Researcher: The target is an LLM class flavin-dependent oxidoreductase from Nocardia.

Target sequence: MRDARPIALGWVHPESSCPDWDVARVRRLAERLGYRLVWAPEVGLIPLADQVRAAGADTVIAPTTEHFDFLTLNSVMSVADVEIVNPRVSFSRWATGSQPERDR

Starting binder: SPRQRFEFRLRSGDTVTITVEPLPEGAPIPYLPMVAEDNPDLSAKILFILDGDRTRIIIEFYDEDGNLIATVYIDIDENGNVTVEVEEAN

The predicted pose of the binder on its target:
């Protein structure tokens, strides 16, 4: 337990045309945001949302939304926040049935 | 429901585009917003409030210094009717 930073699951689609660059930019965002980065398997039989739960990740970090199909992105958002490198977008899920706190 | 697209010109001169994609019945979050900005220095934060059959999407736009410059509220009722409000920071 040397690293108490929250866990982010890095996700780069296996069909990326620039996988080394995508990995590098995900790593840079994870560092900027203060996450300990672990990587989702390149190709797996386990849905990405289940991988998020298994990793204990609070967040998924991906290079663009094109790395997800819409149903996959939607299912991940039900269990974690999603951080996109470009364009820089943060998807923050909200607990169902709760009144949100308006601290802005 | 069809996909809906909203485009806003902010007082800063920046253009932001929001596309709301309805998802198949049974999806955990019934809509997926996508954001595009003509200014790459802007960032966006998207929040969802799910209240029964109603969905509220709040999109906050920030400049490169982290200052909130605009908030877009998208309300979708149980019939799929969409209402949009934009609130720009002073």
């Amino acid at each position: 337990m040397r690293d108490a930073r929250p866990i982010a699951l890095g996700w780069v689609h296996p069909e990326s045309s620039c996988p080394d660059w995508d990995v590098a930019r995900v790593r840079r965002l994870a560092e900027r945001l203060g996450y300990r980065l672990v990587w989702a398997p390149e190709v797996g039989l386990i849905p990405l949302a289940d991988q998020v739960r298994a990793a204990g990740a609070d967040t998924v970090i991906a290079p663009t939304t094109e790395h997800f199909d819409f149903l996959t992105l939607n299912s991940v958002m039900s269990v974690a926040d999603v951080e996109i490198v470009n364009p820089r977008v943060s998807f923050s899920r909200w607990a169902t049935g709760s009144q949100p706190e308006r601290d802005r | 429901s069809p996909r809906q697209r909203f485009e806003f010109r902010l007082r800063s001169g920046d253009t932001v585009t929001i596309t709301v994609e309805p998802l198949p019945e049974g999806a955990p979050i019934p809509y997926l917003p996508m954001v595009a900005e003509d200014n790459p220095d802007l960032s966006a934060k998207i929040l969802f409030i799910l209240d029964g059959d109603r969905t509220r999407i709040i999109i906050e736009f920030y400049d490169e210094d982290g200052n909130l410059i605009a908030t877009v509220y998208i309300d979708i009722d149980e019939n799929g009717n969409v209402t949009v409000e934009v609130e720009e920071a002073n």

Modeller: Every structure here is computed, and every effect on binding is a prediction drawn from those structures, not a measurement.

Researcher: What does I29L do in the binder?

Modeller: It is predicted to strengthen binding, and this variant becomes the incumbent, the design that later substitutions build on. This loop residue keeps its backbone hydrogen bond to target Asn74, but its packing moves from target Met77 to Asn74 and Trp94. Binder Phe48 also meets target Trp94, and binder Leu50 gains a backbone hydrogen bond with target Ala95. These gains may outweigh binder Leu32 leaving target Met77 and binder Ile49 leaving target Pro100.

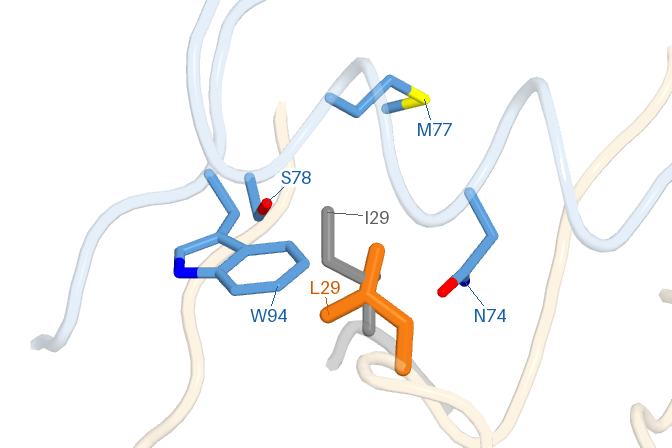
I29L is shown with the old side chain gray, the new one orange, and target Asn74, Met77, Ser78 and Trp94 blue. Only one of the repeated predictions is pictured each time, with dashes for its possible hydrogen bonds; the description keeps to bonds found in a majority of the models.

Researcher: What about P33A?

Modeller: The predicted effect is positive, so Ala33 joins Leu29 in the incumbent. Either residue at this strand 3 position only grazes target Phe91, but neighboring binder Met34 now rests against that ring. Removing proline may let the strand settle into a better shape.

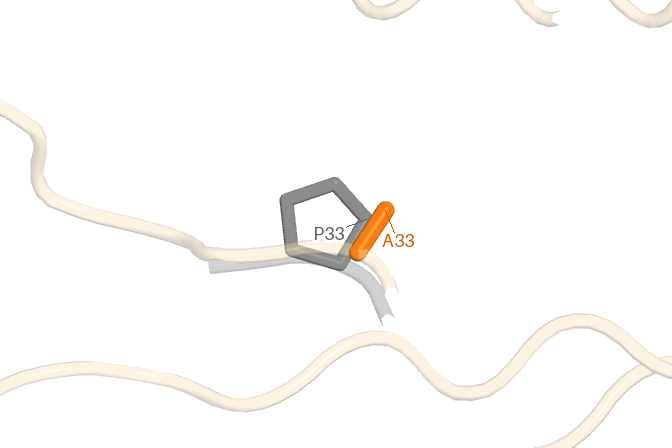
P33A is shown, with no target residue near enough to draw.

Researcher: How does A44N fare?

Modeller: It is computed to be unfavorable, and alanine stays. This strand 4 position keeps its backbone hydrogen bonds with target Arg88 and Ser90, and asparagine adds contact with target Val89. Placing a polar amide against a hydrophobic side chain may cost more in lost hydration than the contact repays.

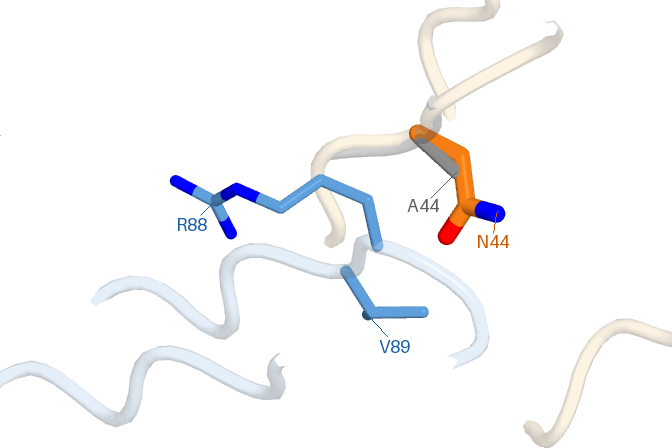
A44N appears beside target Arg88 and Val89.

Researcher: And I46F, on the same strand?

Modeller: That substitution is predicted to weaken binding and is dropped. Both residues lie against target Val89 and Phe91 and form backbone hydrogen bonds with target Ser90 and Ser92. The unchanged partners don't explain the loss, though the larger ring may fit less well than isoleucine.

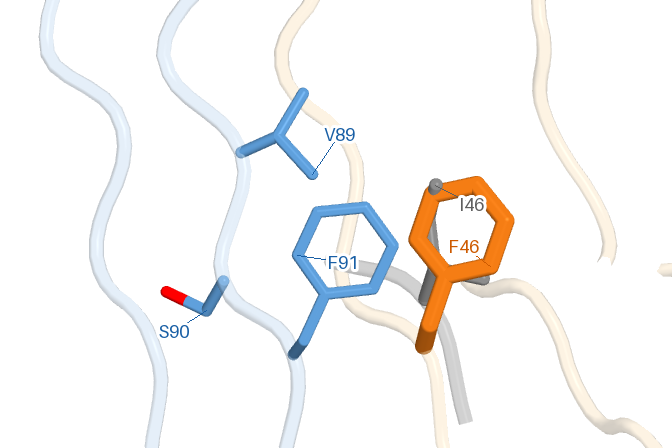
I46F is drawn with target Val89, Ser90 and Phe91.

Researcher: What happens with L23R?

Modeller: It is predicted to be very harmful, so the incumbent stands. Binder Leu23 reaches from a loop onto target Phe70 and Asn74, whereas the arginine variant cannot be placed reliably on the target. A charged group probably suits that aromatic surface poorly, but there are no trustworthy new contacts to inspect.

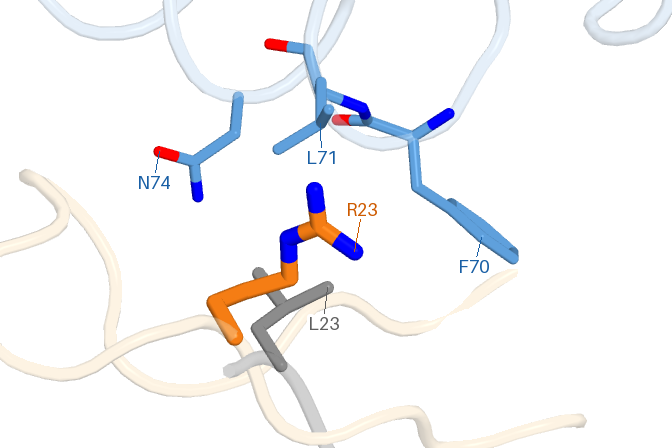
L23R is shown with target Phe70, Leu71 and Asn74.

Researcher: What does S43Q do?

Modeller: Predicted binding is about the same, and serine is retained. Both side chains touch target Arg88 from strand 4, so glutamine's extra reach finds no new partner.

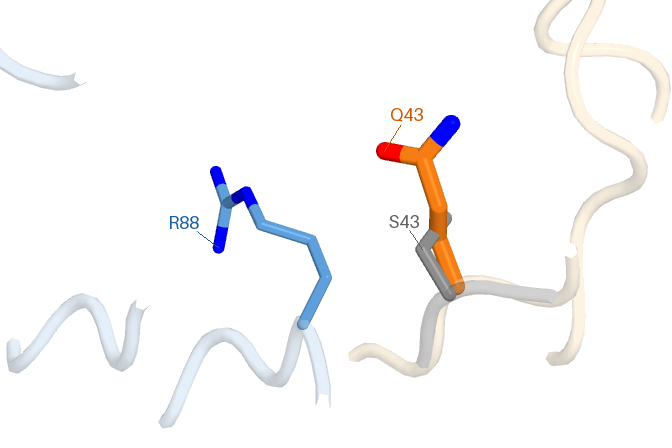
S43Q appears next to target Arg88.

Researcher: How about L32V?

Modeller: The predicted effect is negative, and leucine stays. From strand 3, binder Leu32 contacts target Phe70 and Leu73, while valine reaches only Phe70. The nearby binder loop also shifts: Pro24 leaves target Leu71, and Pro28 trades target Trp94 for Asn74 and Ser75. Valine seems too short to cover this hydrophobic patch on the target helix.

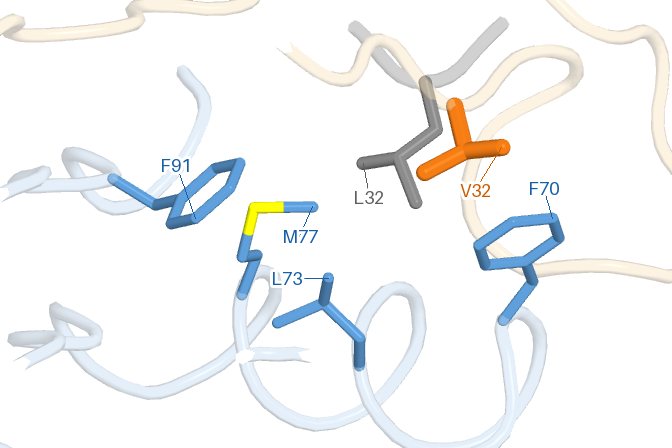
L32V is drawn among target Phe70, Leu73, Met77 and Phe91.

Researcher: What comes of A27G, in that loop?

Modeller: It is computed to be neutral and isn't kept. Either residue only brushes target Leu71 and Asn74. Binder Pro24 moves from target Leu71 to Phe70, and binder Glu37 gains a hydrogen bond to target Asn86 and contact with Pro87. Meanwhile, binder Leu23 loses target Asn74 and binder Met34 loses target Phe70, so the changes may cancel.

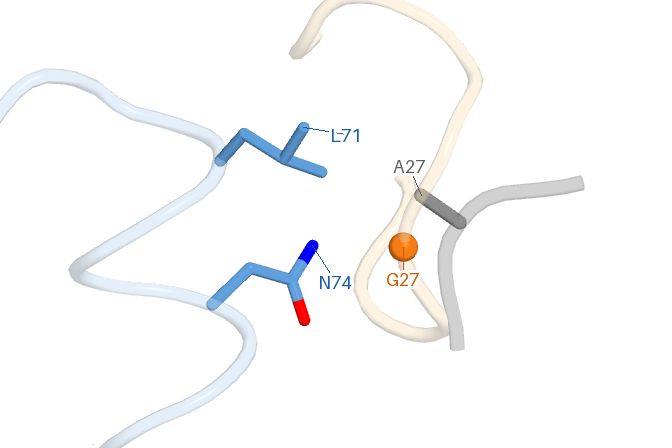
A27G is shown near target Leu71 and Asn74.

Researcher: And L47W?

Modeller: Little changes in predicted binding, so the incumbent holds. Binder Leu47, on strand 4, skims target Ser92 and Arg93. Tryptophan hydrogen-bonds to target Ser92 and lies against it and Pro100, but binder Met34 loses target Phe91. A local gain may be offset elsewhere.

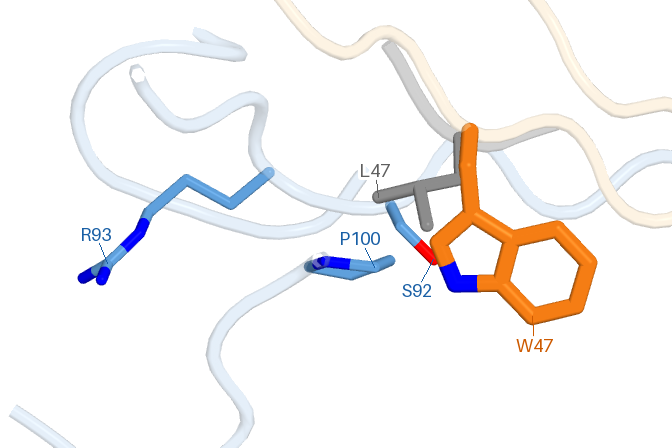
L47W appears with target Ser92, Arg93 and Pro100.

Researcher: What is the effect of E21D?

Modeller: It is predicted to be harmless, but offers no gain to carry forward. The shorter acidic side chain still reaches target Phe70 from strand 2, which suggests that glutamate's full length isn't needed.

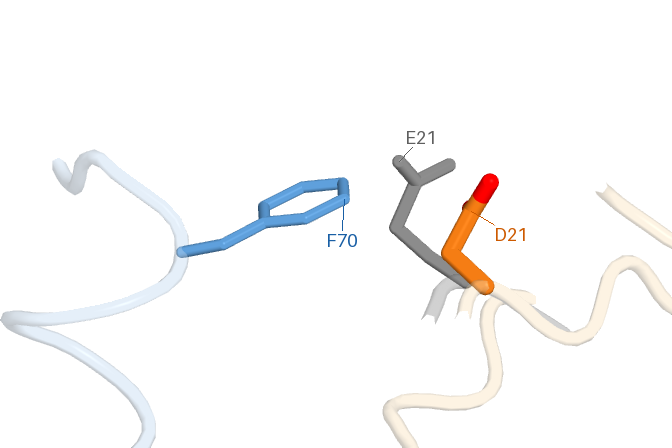
E21D is drawn beside target Phe70.

Researcher: How does P24F compare?

Modeller: This variant is computed to be unfavorable and is set aside. Phenylalanine keeps the loop's contact with target Leu71, but binder Pro28 loses target Trp94 and binder Met34 loses target Phe70. Proline restricts the backbone, and here it may hold the loop in a shape that supports those contacts.

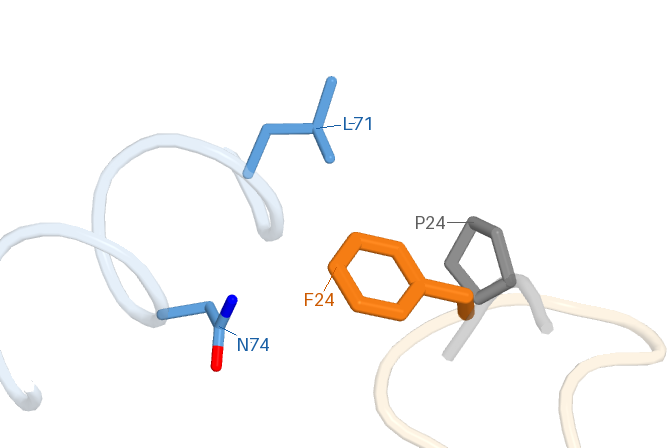
P24F is shown with target Leu71 and Asn74.

Researcher: What about I59V?

Modeller: The predicted effect is negligible, and isoleucine remains. Neither residue makes lasting contact with the target from this strand 5 position. Binder Asp51 settles against target Gly97, without evident benefit.

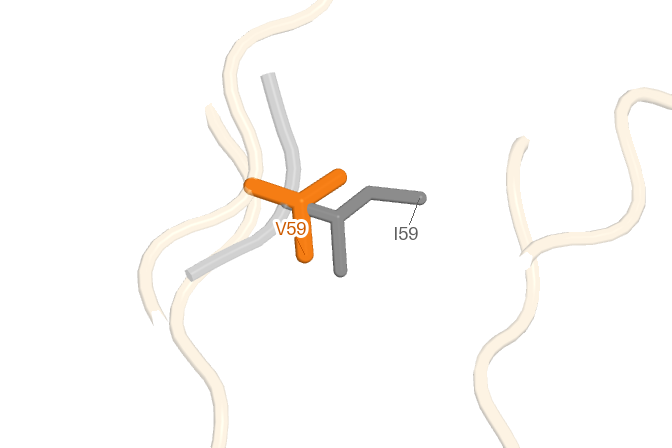
I59V is shown, with no target residue within drawing range.

Researcher: And D51N?

Modeller: It is computed to be neutral, leaving the incumbent unchanged. Aspartate and asparagine both only graze target Gly97 from strand 4, so the negative charge seems to matter little there.

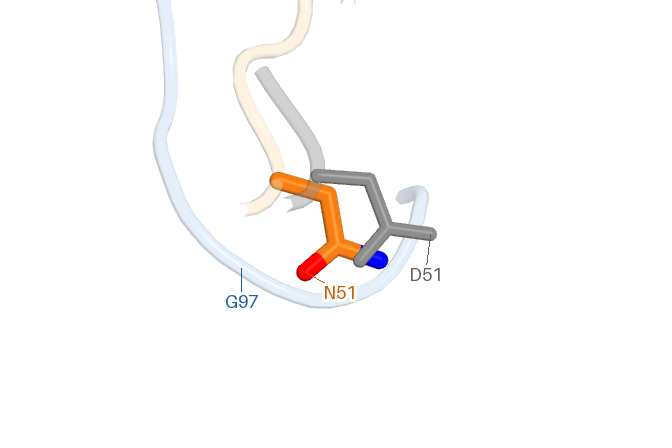
D51N appears near target Gly97.

Researcher: What does I46N do?

Modeller: It is predicted to weaken binding greatly and is rejected. Binder Ile46 lies against target Val89 and Phe91 while its backbone pairs with target Ser90 and Ser92. With asparagine, no dependable bound arrangement emerges. Taken with I46F, this suggests that the site needs both hydrophobic character and a suitable shape.

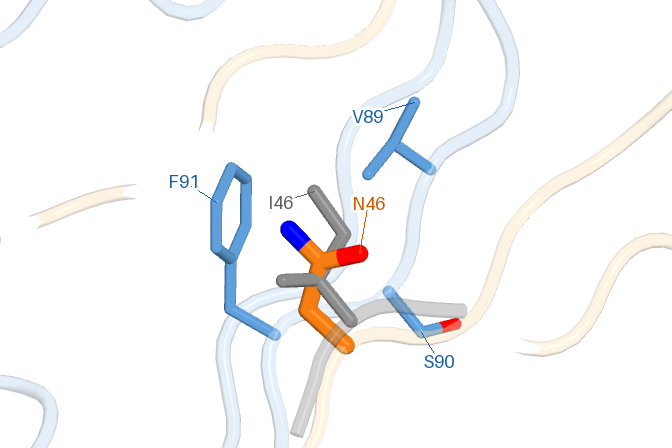
I46N is shown beside target Val89, Ser90 and Phe91.

Researcher: How does L32E fare?

Modeller: The predicted effect is strongly negative, so leucine stays. Glutamate still reaches target Phe70 and Leu73, although binder Met34 loses target Phe91. The likely cost is burying a charge against hydrophobic residues, which appears worse than the shortening caused by valine.

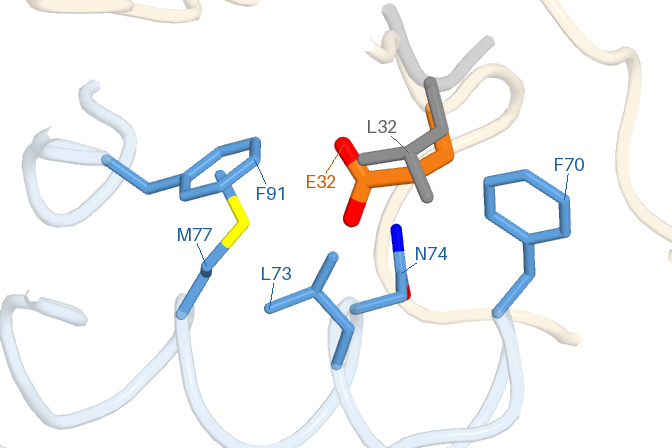
L32E is drawn among target Phe70, Leu73, Asn74, Met77 and Phe91.

Researcher: What happens with L47R?

Modeller: It is predicted to be helpful, and Arg47 enters the incumbent. Leucine lightly touches target Ser92 and Arg93, while arginine only brushes Ser92, so direct contacts don't explain the gain. Longer-range attraction to acidic residues in the target's tail is one possibility, and the uncharged tryptophan would not offer it.

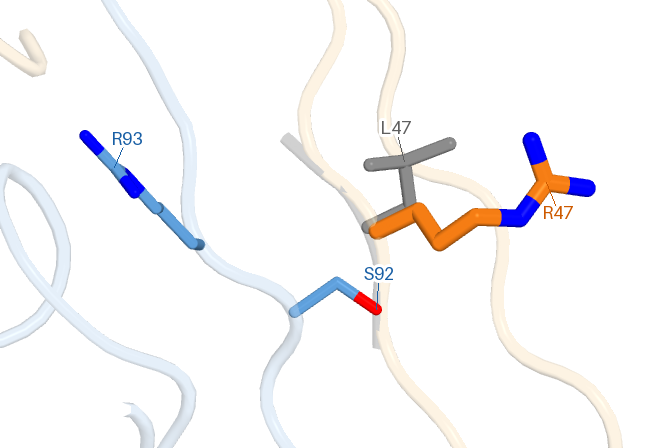
L47R appears with target Ser92 and Arg93.

Researcher: How about R54V?

Modeller: Predicted binding hardly moves, and the substitution isn't adopted. Neither side chain steadily engages the target from this strand 5 position, which may be why such different chemistry is tolerated.

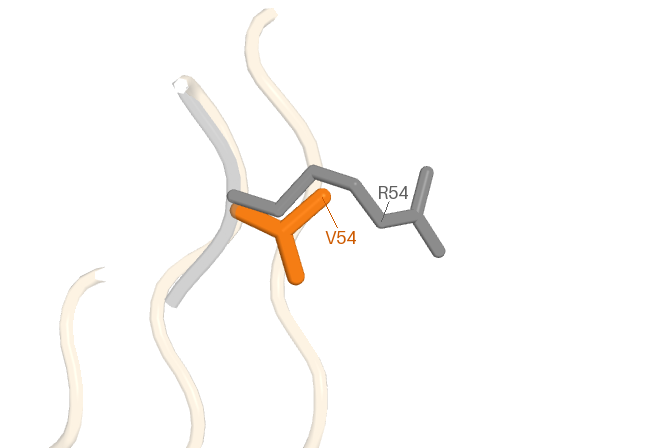
R54V is shown with the old binder laid onto the new pose and no target residue near enough to draw.

Researcher: And E37M?

Modeller: It is computed to be favorable, so the incumbent takes Met37. On strand 3, glutamate just touches target Pro87, while methionine makes glancing contact with target Pro87, Arg88 and Val89. Binder Leu32 also loses target Leu73. An uncharged, flexible side chain may better suit the nonpolar proline and valine, though such light contacts leave the reason uncertain.

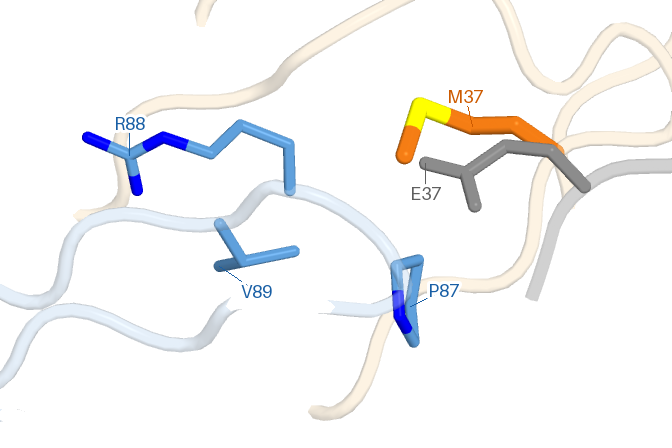
E37M is drawn with target Pro87, Arg88 and Val89.

Researcher: What does R47P do?

Modeller: It is predicted to be very harmful, and arginine stays. In the incumbent, binder Arg47 lightly touches target Ser92, Glu101 and Asp103, while proline grazes only Ser92. Binder Pro28 loses target Trp94 and binder Phe48 loses target Phe91, although binder Leu32 regains target Leu73 and binder Ala44 meets target Val89. Besides removing the charge, proline probably distorts the strand that pairs with the target.

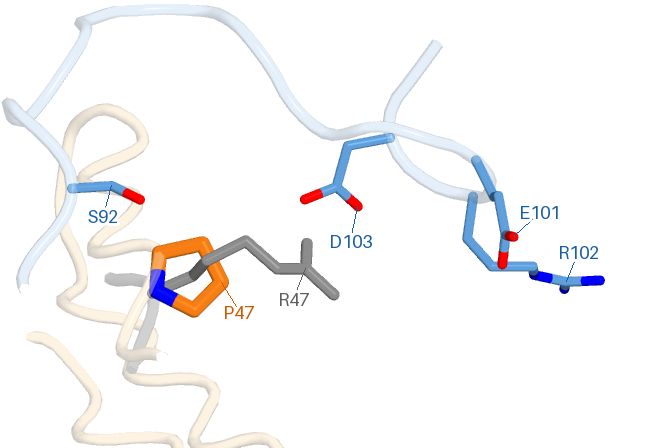
R47P is shown with target Ser92, Glu101, Arg102 and Asp103.

Researcher: Which variant is best overall?

Modeller: The one carrying I29L/P33A/E37M/L47R. It is predicted to bind far better than the starting design, and its interface is modeled with confidence.

Its sequence is: SPRQRFEFRLRSGDTVTITVEPLPEGAPLPYLAMVAMDNPDLSAKIRFILDGDRTRIIIEFYDEDGNLIATVYIDIDENGNVTVEVEEAN

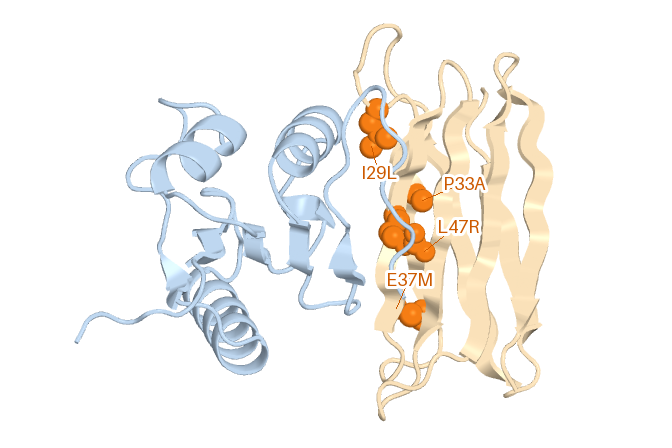
The whole final complex is shown with the target pale blue, the binder pale orange, and the side chains that differ from the start as orange spheres.

Researcher: What does this target want from a binder?

Modeller: The predictions favor backbone pairing supported by hydrophobic packing. On binder strand 4, Ala44 and Ile46 hydrogen-bond to the backbone of target Arg88, Ser90 and Ser92. Alanine is preferred to asparagine at 44, and isoleucine at 46 suits target Val89 and Phe91 better than an aromatic ring or a polar amide. Binder Phe48 covers target Met77 and Phe91, and binder Leu50 meets target Trp94, though no variant tests either position.

Around target Phe70, Leu71 and Asn74, the predictions favor leucine at binder positions 23, 29 and 32 and proline at 24. Binder Glu21 and Met34 also lie against target Phe70, while binder Pro28 and Leu29 engage target Trp94. At the binder's lightly contacting positions, they favor alanine at 33, methionine at 37 and positively charged arginine at 47. The substitutions at 21, 27, 43, 51, 54 and 59 make little predicted difference.

The changes to avoid most, by these predictions, are a charge in place of binder Leu23 or Leu32, a polar side chain at 46, and proline at 47 in the pairing strand.